The starting design was a nanobody that lay across a largely helical surface of its target, a LysR family transcriptional regulator from Gammaproteobacteria (the sequence may represent a single domain). All structures and binding effects described here were predicted by computation, with no experimental measurement.

Target sequence: MDIHTLSVFIEVARSGSFSRAAENLYLTQPAVSKRIAALESELSAPLFNRIGRNISLTEAGEILLPKALQMIADADEMQRAVTVSQTISAASC

Starting nanobody: QVQLQESGGGLVQAGGSLRLSCAVSGITVSDILLYWYRQAPGKQRELVAIILSSGSTYYADSAKGRFTISRDNTKNTVYLQMDNLKPEDTAVYYCNAYIGFSNYWGQGTQVTVSS

Structure prediction before any mutation:
Amino acid sequence: MDIHTLSVFIEVARSGSFSRAAENLYLTQPAVSKRIAALESELSAPLFNRIGRNISLTEAGEILLPKALQMIADADEMQRAVTVSQTISAASC
Amino acid sequence: QVQLQESGGGLVQAGGSLRLSCAVSGITVSDILLYWYRQAPGKQRELVAIILSSGSTYYADSAKGRFTISRDNTKNTVYLQMDNLKPEDTAVYYCNAYIGFSNYWGQGTQVTVSS
Repeated sequence: MDIHTLSVFIEVARSGSFSRAAENLYLTQPAVSKRIAALESELSAPLFNRIGRNISLTEAGEILLPKALQMIADADEMQRAVTVSQTISAASC
Repeated sequence: QVQLQESGGGLVQAGGSLRLSCAVSGITVSDILLYWYRQAPGKQRELVAIILSSGSTYYADSAKGRFTISRDNTKNTVYLQMDNLKPEDTAVYYCNAYIGFSNYWGQGTQVTVSS
């Protein structure tokens, strides 16, 4: 489980669509689906309900979403701390 | 550039209510994932509520039934309505936006609930 895979999970949750997430991530839909399936396998739980065209979070997905957001926020904070000390942070916004 | 400005914090008696506001500039609130965190002294940050681009909402167990996250697209603002406040809700509340694989943070607003 890595930050990039968590970012893919968040984008599917945000957009409500695997195909929209793929489009926004510049990936193919099969690549997005494969990353999500690998994450679900690692966690031993489905993260999305995939009934027809409707995408929503499972109970496990609802648990993961806030934790994934926290991990990404912490990673961003670490990057900002290093970047500020190097005086190049003004370009990051 | 994207900026987040929290407001609406303050001192309130237990059982009271507050509404926090997060004014967003630089991007349309309906295009982002926005959420509220809180952090009390000596405790871990706790995610409180999430609103997705679709308008779907999710809440932490500690917030369910008492807190409501909402969005006003005409004012480009997200709100956190907090009812039946308890002393354990005392914390700095932060508004955050997840945009393009980056998180953006506001400065935080202090909420203090007296018993």

Residues are numbered sequentially along each chain, not by an antibody scheme. The nanobody's Leu33, Tyr35, Leu47, Ile50 and Tyr98 gathered around the target's Leu69. At the edges, the backbone of Asp31 hydrogen-bonded to target Arg14, framework Arg45 formed salt bridges with target Asp74 and Glu77, and Trp105 rested on target Ala73 and Arg80.

The first variant, L52I/S102K, was about as good a predicted binder as the start, which remained the running best. In CDR2, Leu52 had only grazed target Ala13, Arg14 and Leu65, and isoleucine still grazed Ala13 and Leu65. Position 102 in CDR3 made no steady contact as serine or lysine, so little was at stake at either site.

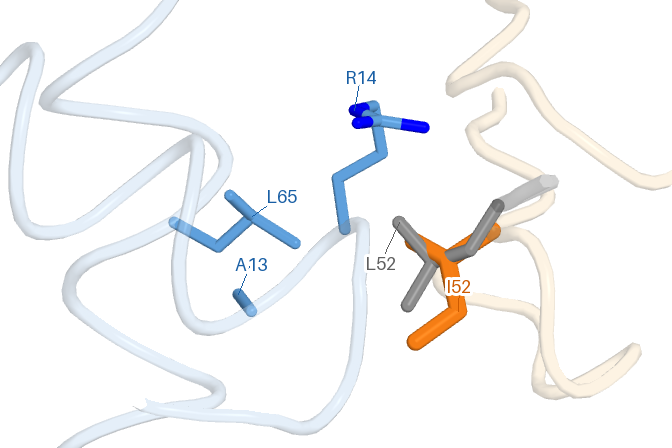
L52I beside target Ala13, Arg14 and Leu65, with the old side chain gray, the new one orange and target residues blue. Here and below, any dashes link polar atoms that lie close in one sampled model; the text goes by what most predictions agree on, which may be fewer bonds.

Y58D gave a poorer predicted binder and was dropped. Tyr58 of CDR2 had lain against target Leu57 and Glu62, whereas the variant could not be placed with confidence. Aspartate probably both removed a useful aromatic surface and brought a negative charge toward the glutamate.

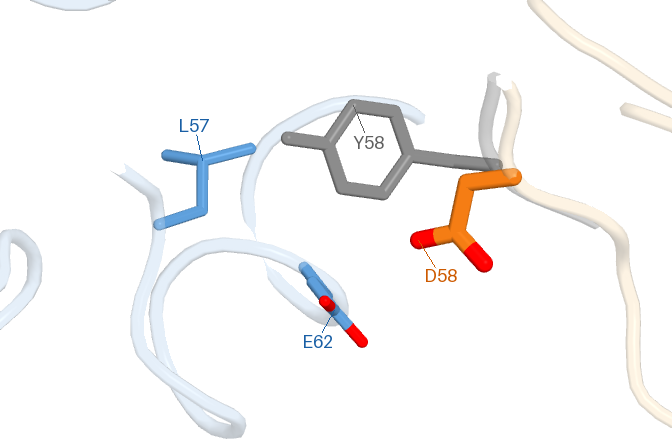
Y58D laid onto the earlier pose, with target Leu57 and Glu62.

T28S left predicted binding essentially unchanged and was not kept. Neither residue at this CDR1 position touched the target steadily. Elsewhere, the nanobody's Tyr37 met target Ala73 and Arg45 lost its salt bridge to Asp74, to no net effect.

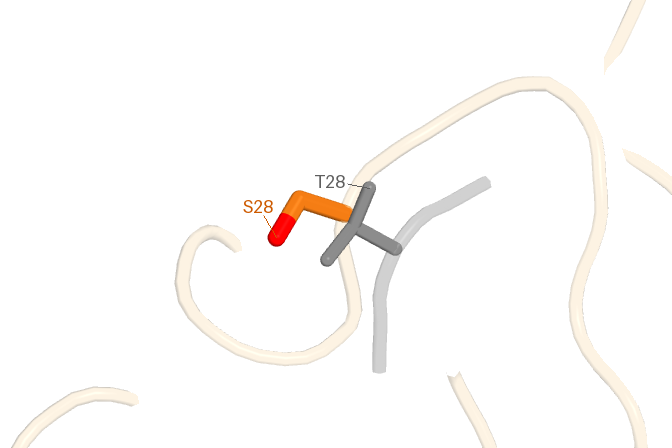
T28S, with no target residue near enough to be drawn.

With I50P the nanobody became a poorer predicted binder, and the start was retained. Ile50 of CDR2 had covered target Leu65, Pro66 and Leu69, and with proline no reliable pose emerged. Proline reaches less far and lacks a backbone NH, so it may have disturbed both the packing and the strand that presents it.

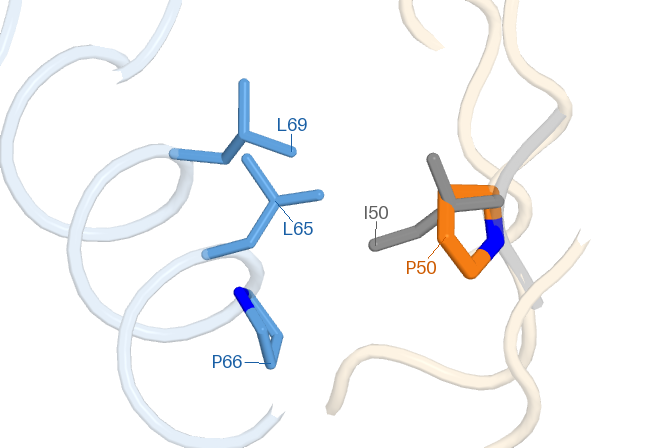
I50P laid onto the earlier pose, with target Leu65, Pro66 and Leu69.

Y98I was neither a better nor a poorer predicted binder and was set aside. Tyr98 of CDR3 had contacted target Ile10, Leu69 and Ile72, while isoleucine reached only Ile72. The nanobody's Tyr37 gained contact with Ala73 and a hydrogen bond to the Leu69 backbone, perhaps offsetting the loss.

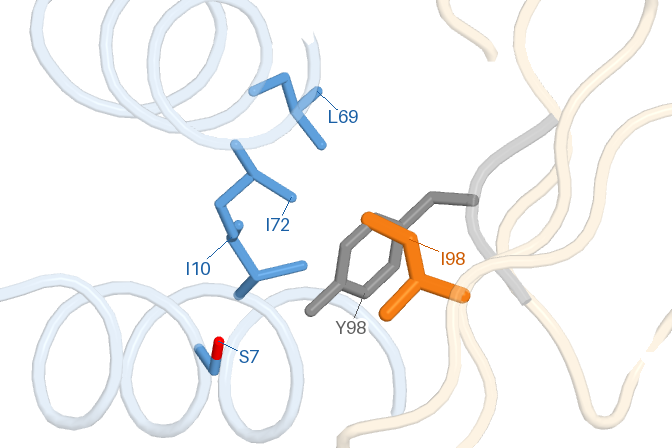
Y98I with target Ser7, Ile10, Leu69 and Ile72.

Y35N produced a far better predicted binder and became the running best. Tyr35 of CDR1 had pressed on target Leu69, which asparagine scarcely reached. The nanobody's Tyr37 now bonded to the Leu69 backbone and lay on Ala73, and its Leu52 settled against target Ala13, although Arg45 lost both salt bridges. The bulky ring may have hindered close seating. The Tyr37 contacts cannot be the whole explanation, since they had also appeared with Y98I.

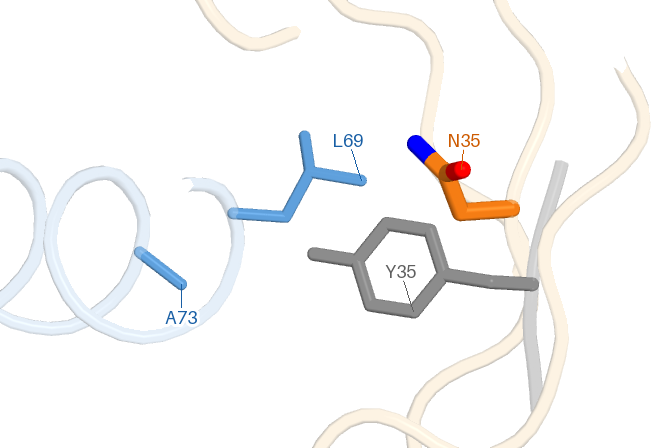
Y35N with target Leu69 and Ala73.

Adding S53T/Y98R made a better predicted binder again, and both replacements were carried forward. In CDR2, Thr53 kept a hydrogen bond to the backbone of target Arg14 and traded serine's other bonds to that residue for packing. Arg98 only brushed the target around Ser7, Ile10 and Ile72, where tyrosine had sat firmly. Its neighbors engaged instead: Ile99 met target Arg14 and Asn24, and the Gly100 backbone bonded to target Glu11.

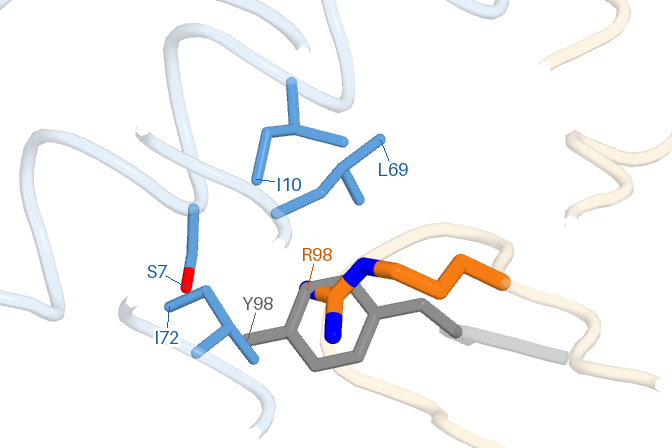
Y98R with target Ser7, Ile10, Leu69 and Ile72.

The reversal R98Y was a poorer predicted binder, so arginine stayed. Tyrosine recovered its hydrogen bond to target Ser7 and its packing, but the new contacts of Ile99 and Gly100 vanished. This isolated a contribution from Arg98, whose flexible side chain probably let the rest of CDR3 reach the target.

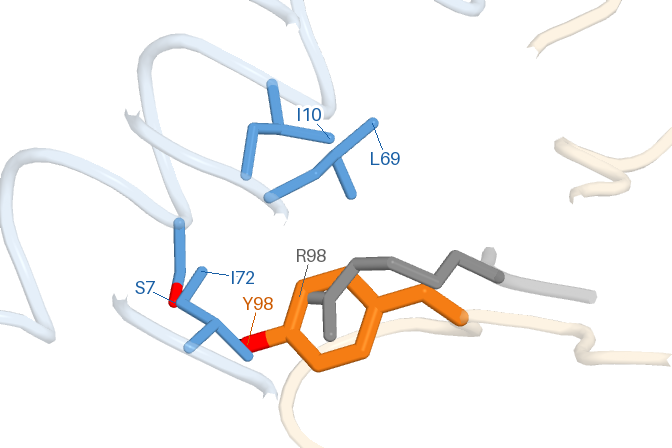
R98Y with target Ser7, Ile10, Leu69 and Ile72.

I32T/G100P yielded a far poorer predicted binder and was discarded. Position 32 in CDR1 skimmed target Arg14 before and after. Pro100 lay against target Glu11, Asn24 and Leu25, but had no NH to sustain glycine's backbone bond to Glu11, and Ile99 lost its hold on Arg14 and Asn24. Proline was the likelier cause, though it was not tested alone.

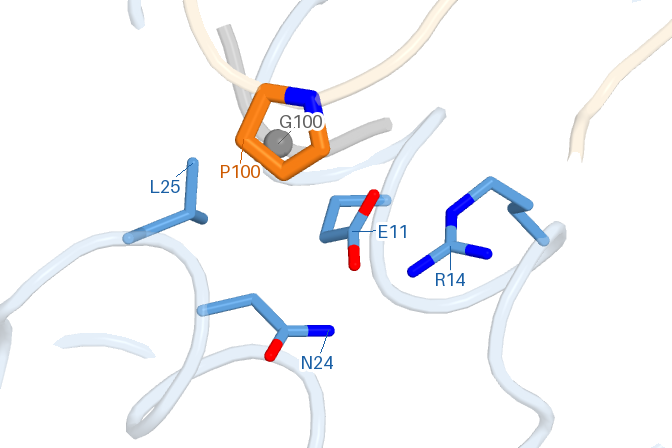
G100P with target Glu11, Arg14, Asn24 and Leu25.

I32A, a better predicted binder, took over as the running best. Like isoleucine, alanine made only glancing contact with target Arg14. The nanobody's Trp105 gained a hydrogen bond to target Asp76, while Ile99 left Asn24. These contacts do not clearly explain the gain, though a smaller side chain may have eased the fit of CDR1.

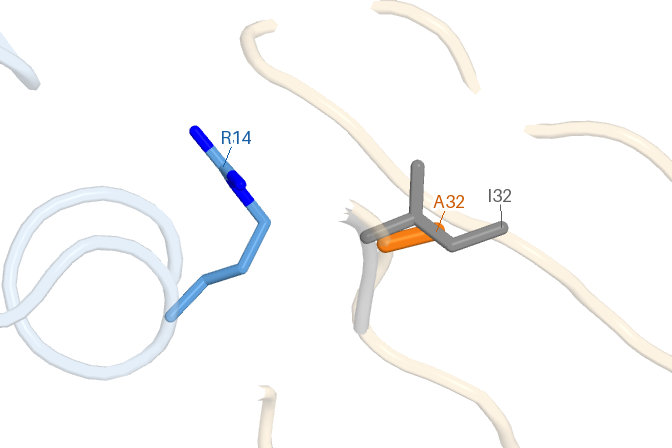
I32A with target Arg14.

The pair G100S/F101Q made a poorer predicted binder and was not adopted. Ser100 preserved the backbone bond to target Glu11 and added contact with Asn24. Phe101 had spanned target His4, Ser7 and Leu25, whereas glutamine lay on Leu25 and Tyr26 and bonded to the Leu25 backbone. Losing either the aromatic ring or glycine's backbone freedom could have been responsible.

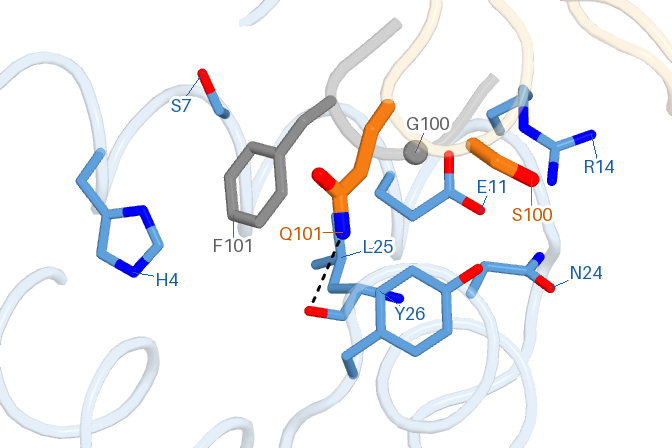
G100S/F101Q with target His4, Ser7, Glu11, Arg14, Asn24, Leu25 and Tyr26.

T28S/T53S was a poorer predicted binder than the running best, which stood. Position 28 again stayed clear of the target. Ser53 bonded to both the backbone and side chain of target Arg14 but gave up threonine's packing. Because T28S had been neutral earlier, the loss probably reflected the missing methyl group at 53.

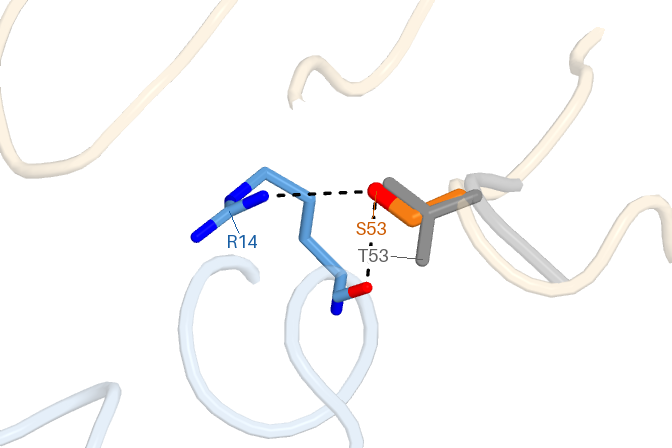
T53S with target Arg14.

I50L/S102R made no appreciable difference to predicted binding and was not kept. Leu50 held target Leu65 and Pro66 but no longer Leu69, and Arg102, like serine, found no steady partner.

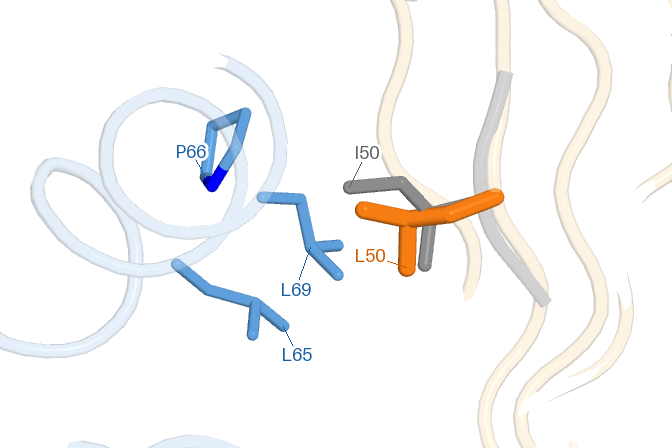
I50L with target Leu65, Pro66 and Leu69.

I50L alone was an equivalent predicted binder, so isoleucine remained. Leucine again covered target Leu65 and Pro66, while the nanobody's Tyr58 slid from Glu62 and Leu65 onto Pro66. The patch apparently accepted either shape of large aliphatic side chain.

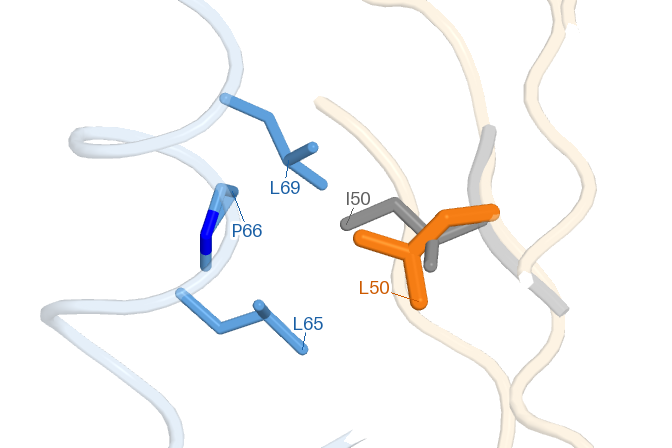
I50L as a single replacement, with target Leu65, Pro66 and Leu69.

R98K/N103H resulted in a poorer predicted binder and was rejected. Lys98 retained the hydrogen bond that Arg98 by now made to target Ser7, and added packing on Ser7, Ile10 and Ile72. In CDR3, His103 lay on Ile72 in place of asparagine's bond to target Asp76. Gly100 also lost Glu11, as it had with Tyr98, but the two replacements could not be separated.

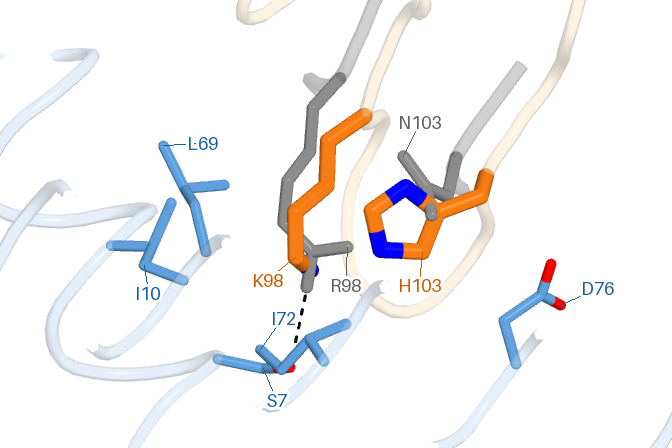
R98K/N103H with target Ser7, Ile10, Leu69, Ile72 and Asp76.

N35R gave a poorer predicted binder, and asparagine was kept. Where Asn35 had hardly touched Leu69, arginine reached target Ala73 and formed a salt bridge with Asp76. The pose shifted, costing the nanobody's Leu33 its contact with Arg14 and moving the Tyr37 bond from the Leu69 backbone to that of Ala73. As with tyrosine, a large side chain here seemed to interfere with seating.

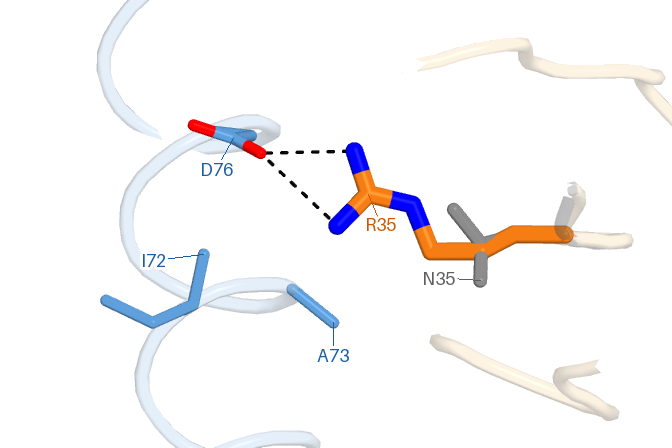
N35R with target Ile72, Ala73 and Asp76, the old binder laid onto the new pose.

I50V/G100Y was a far poorer predicted binder and was abandoned. The shorter Val50 kept target Leu69 but lost Leu65 and Pro66. Tyr100 maintained the backbone bond to target Glu11 and lay against Arg14 and Asn24. Thinner hydrophobic cover, strain in CDR3, or both may have been the cause.

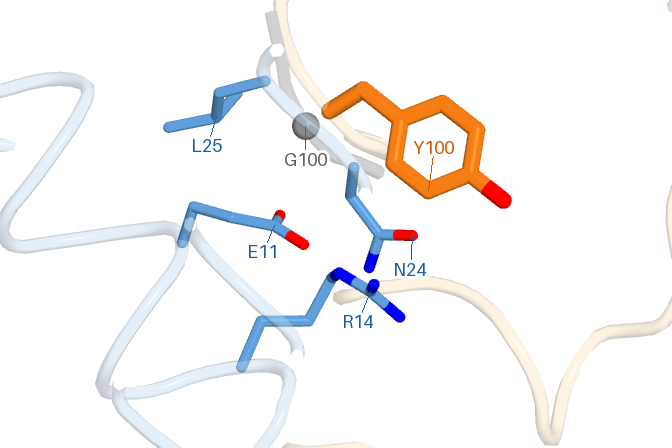
G100Y with target Glu11, Arg14, Asn24 and Leu25.

S102R by itself was a comparable predicted binder and left the running best in place. Neither serine nor arginine engaged the target steadily, consistent with an exposed position indifferent to added positive charge.

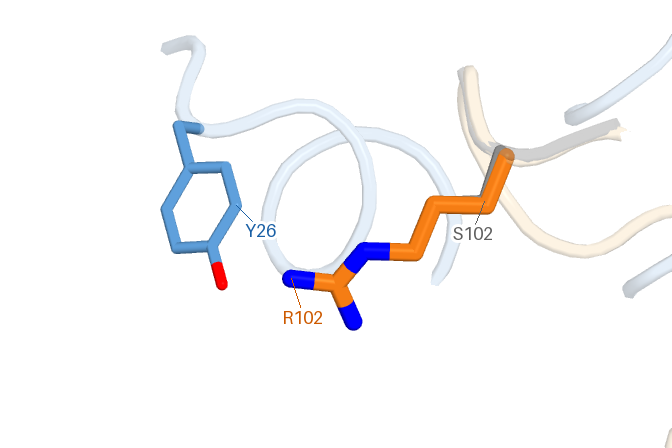
S102R with target Tyr26.

The best design overall carried I32A/Y35N/S53T/Y98R. It was a far better predicted binder than the start, and its interface was modelled with confidence.

Final nanobody: QVQLQESGGGLVQAGGSLRLSCAVSGITVSDALLNWYRQAPGKQRELVAIILTSGSTYYADSAKGRFTISRDNTKNTVYLQMDNLKPEDTAVYYCNARIGFSNYWGQGTQVTVSS

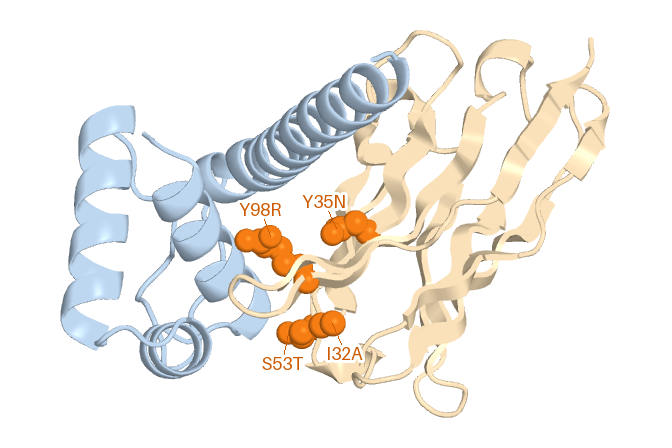
The final complex, with the target pale blue, the nanobody pale orange and the side chains that differ from the start as orange spheres.

For this target, the predictions favored hydrophobic cover over Leu65, Pro66 and Leu69, supplied by the nanobody's Leu33, Leu47 and isoleucine or leucine at 50, with Tyr58 alongside. They favored a compact asparagine at 35, with Tyr37 bonded to the target's Leu69 backbone. Near target Arg14, they preferred alanine at 32 and probably threonine at 53. In CDR3, Arg98 was favored over tyrosine, accompanied by Gly100 bonded to target Glu11, Phe101 over His4, Ser7 and Leu25, and Asn103 joining framework Trp105 at Asp76. Positions 28 and 102 tolerated the replacements tried.

The predictions argued against bulk at 35, proline at 50 and aspartate at 58. Every variant that replaced Gly100, Phe101 or Asn103 was also a poorer predicted binder, though always with a second replacement present. Extra packing or a new salt bridge at one position was no gain in predicted binding when it unseated the residues around it.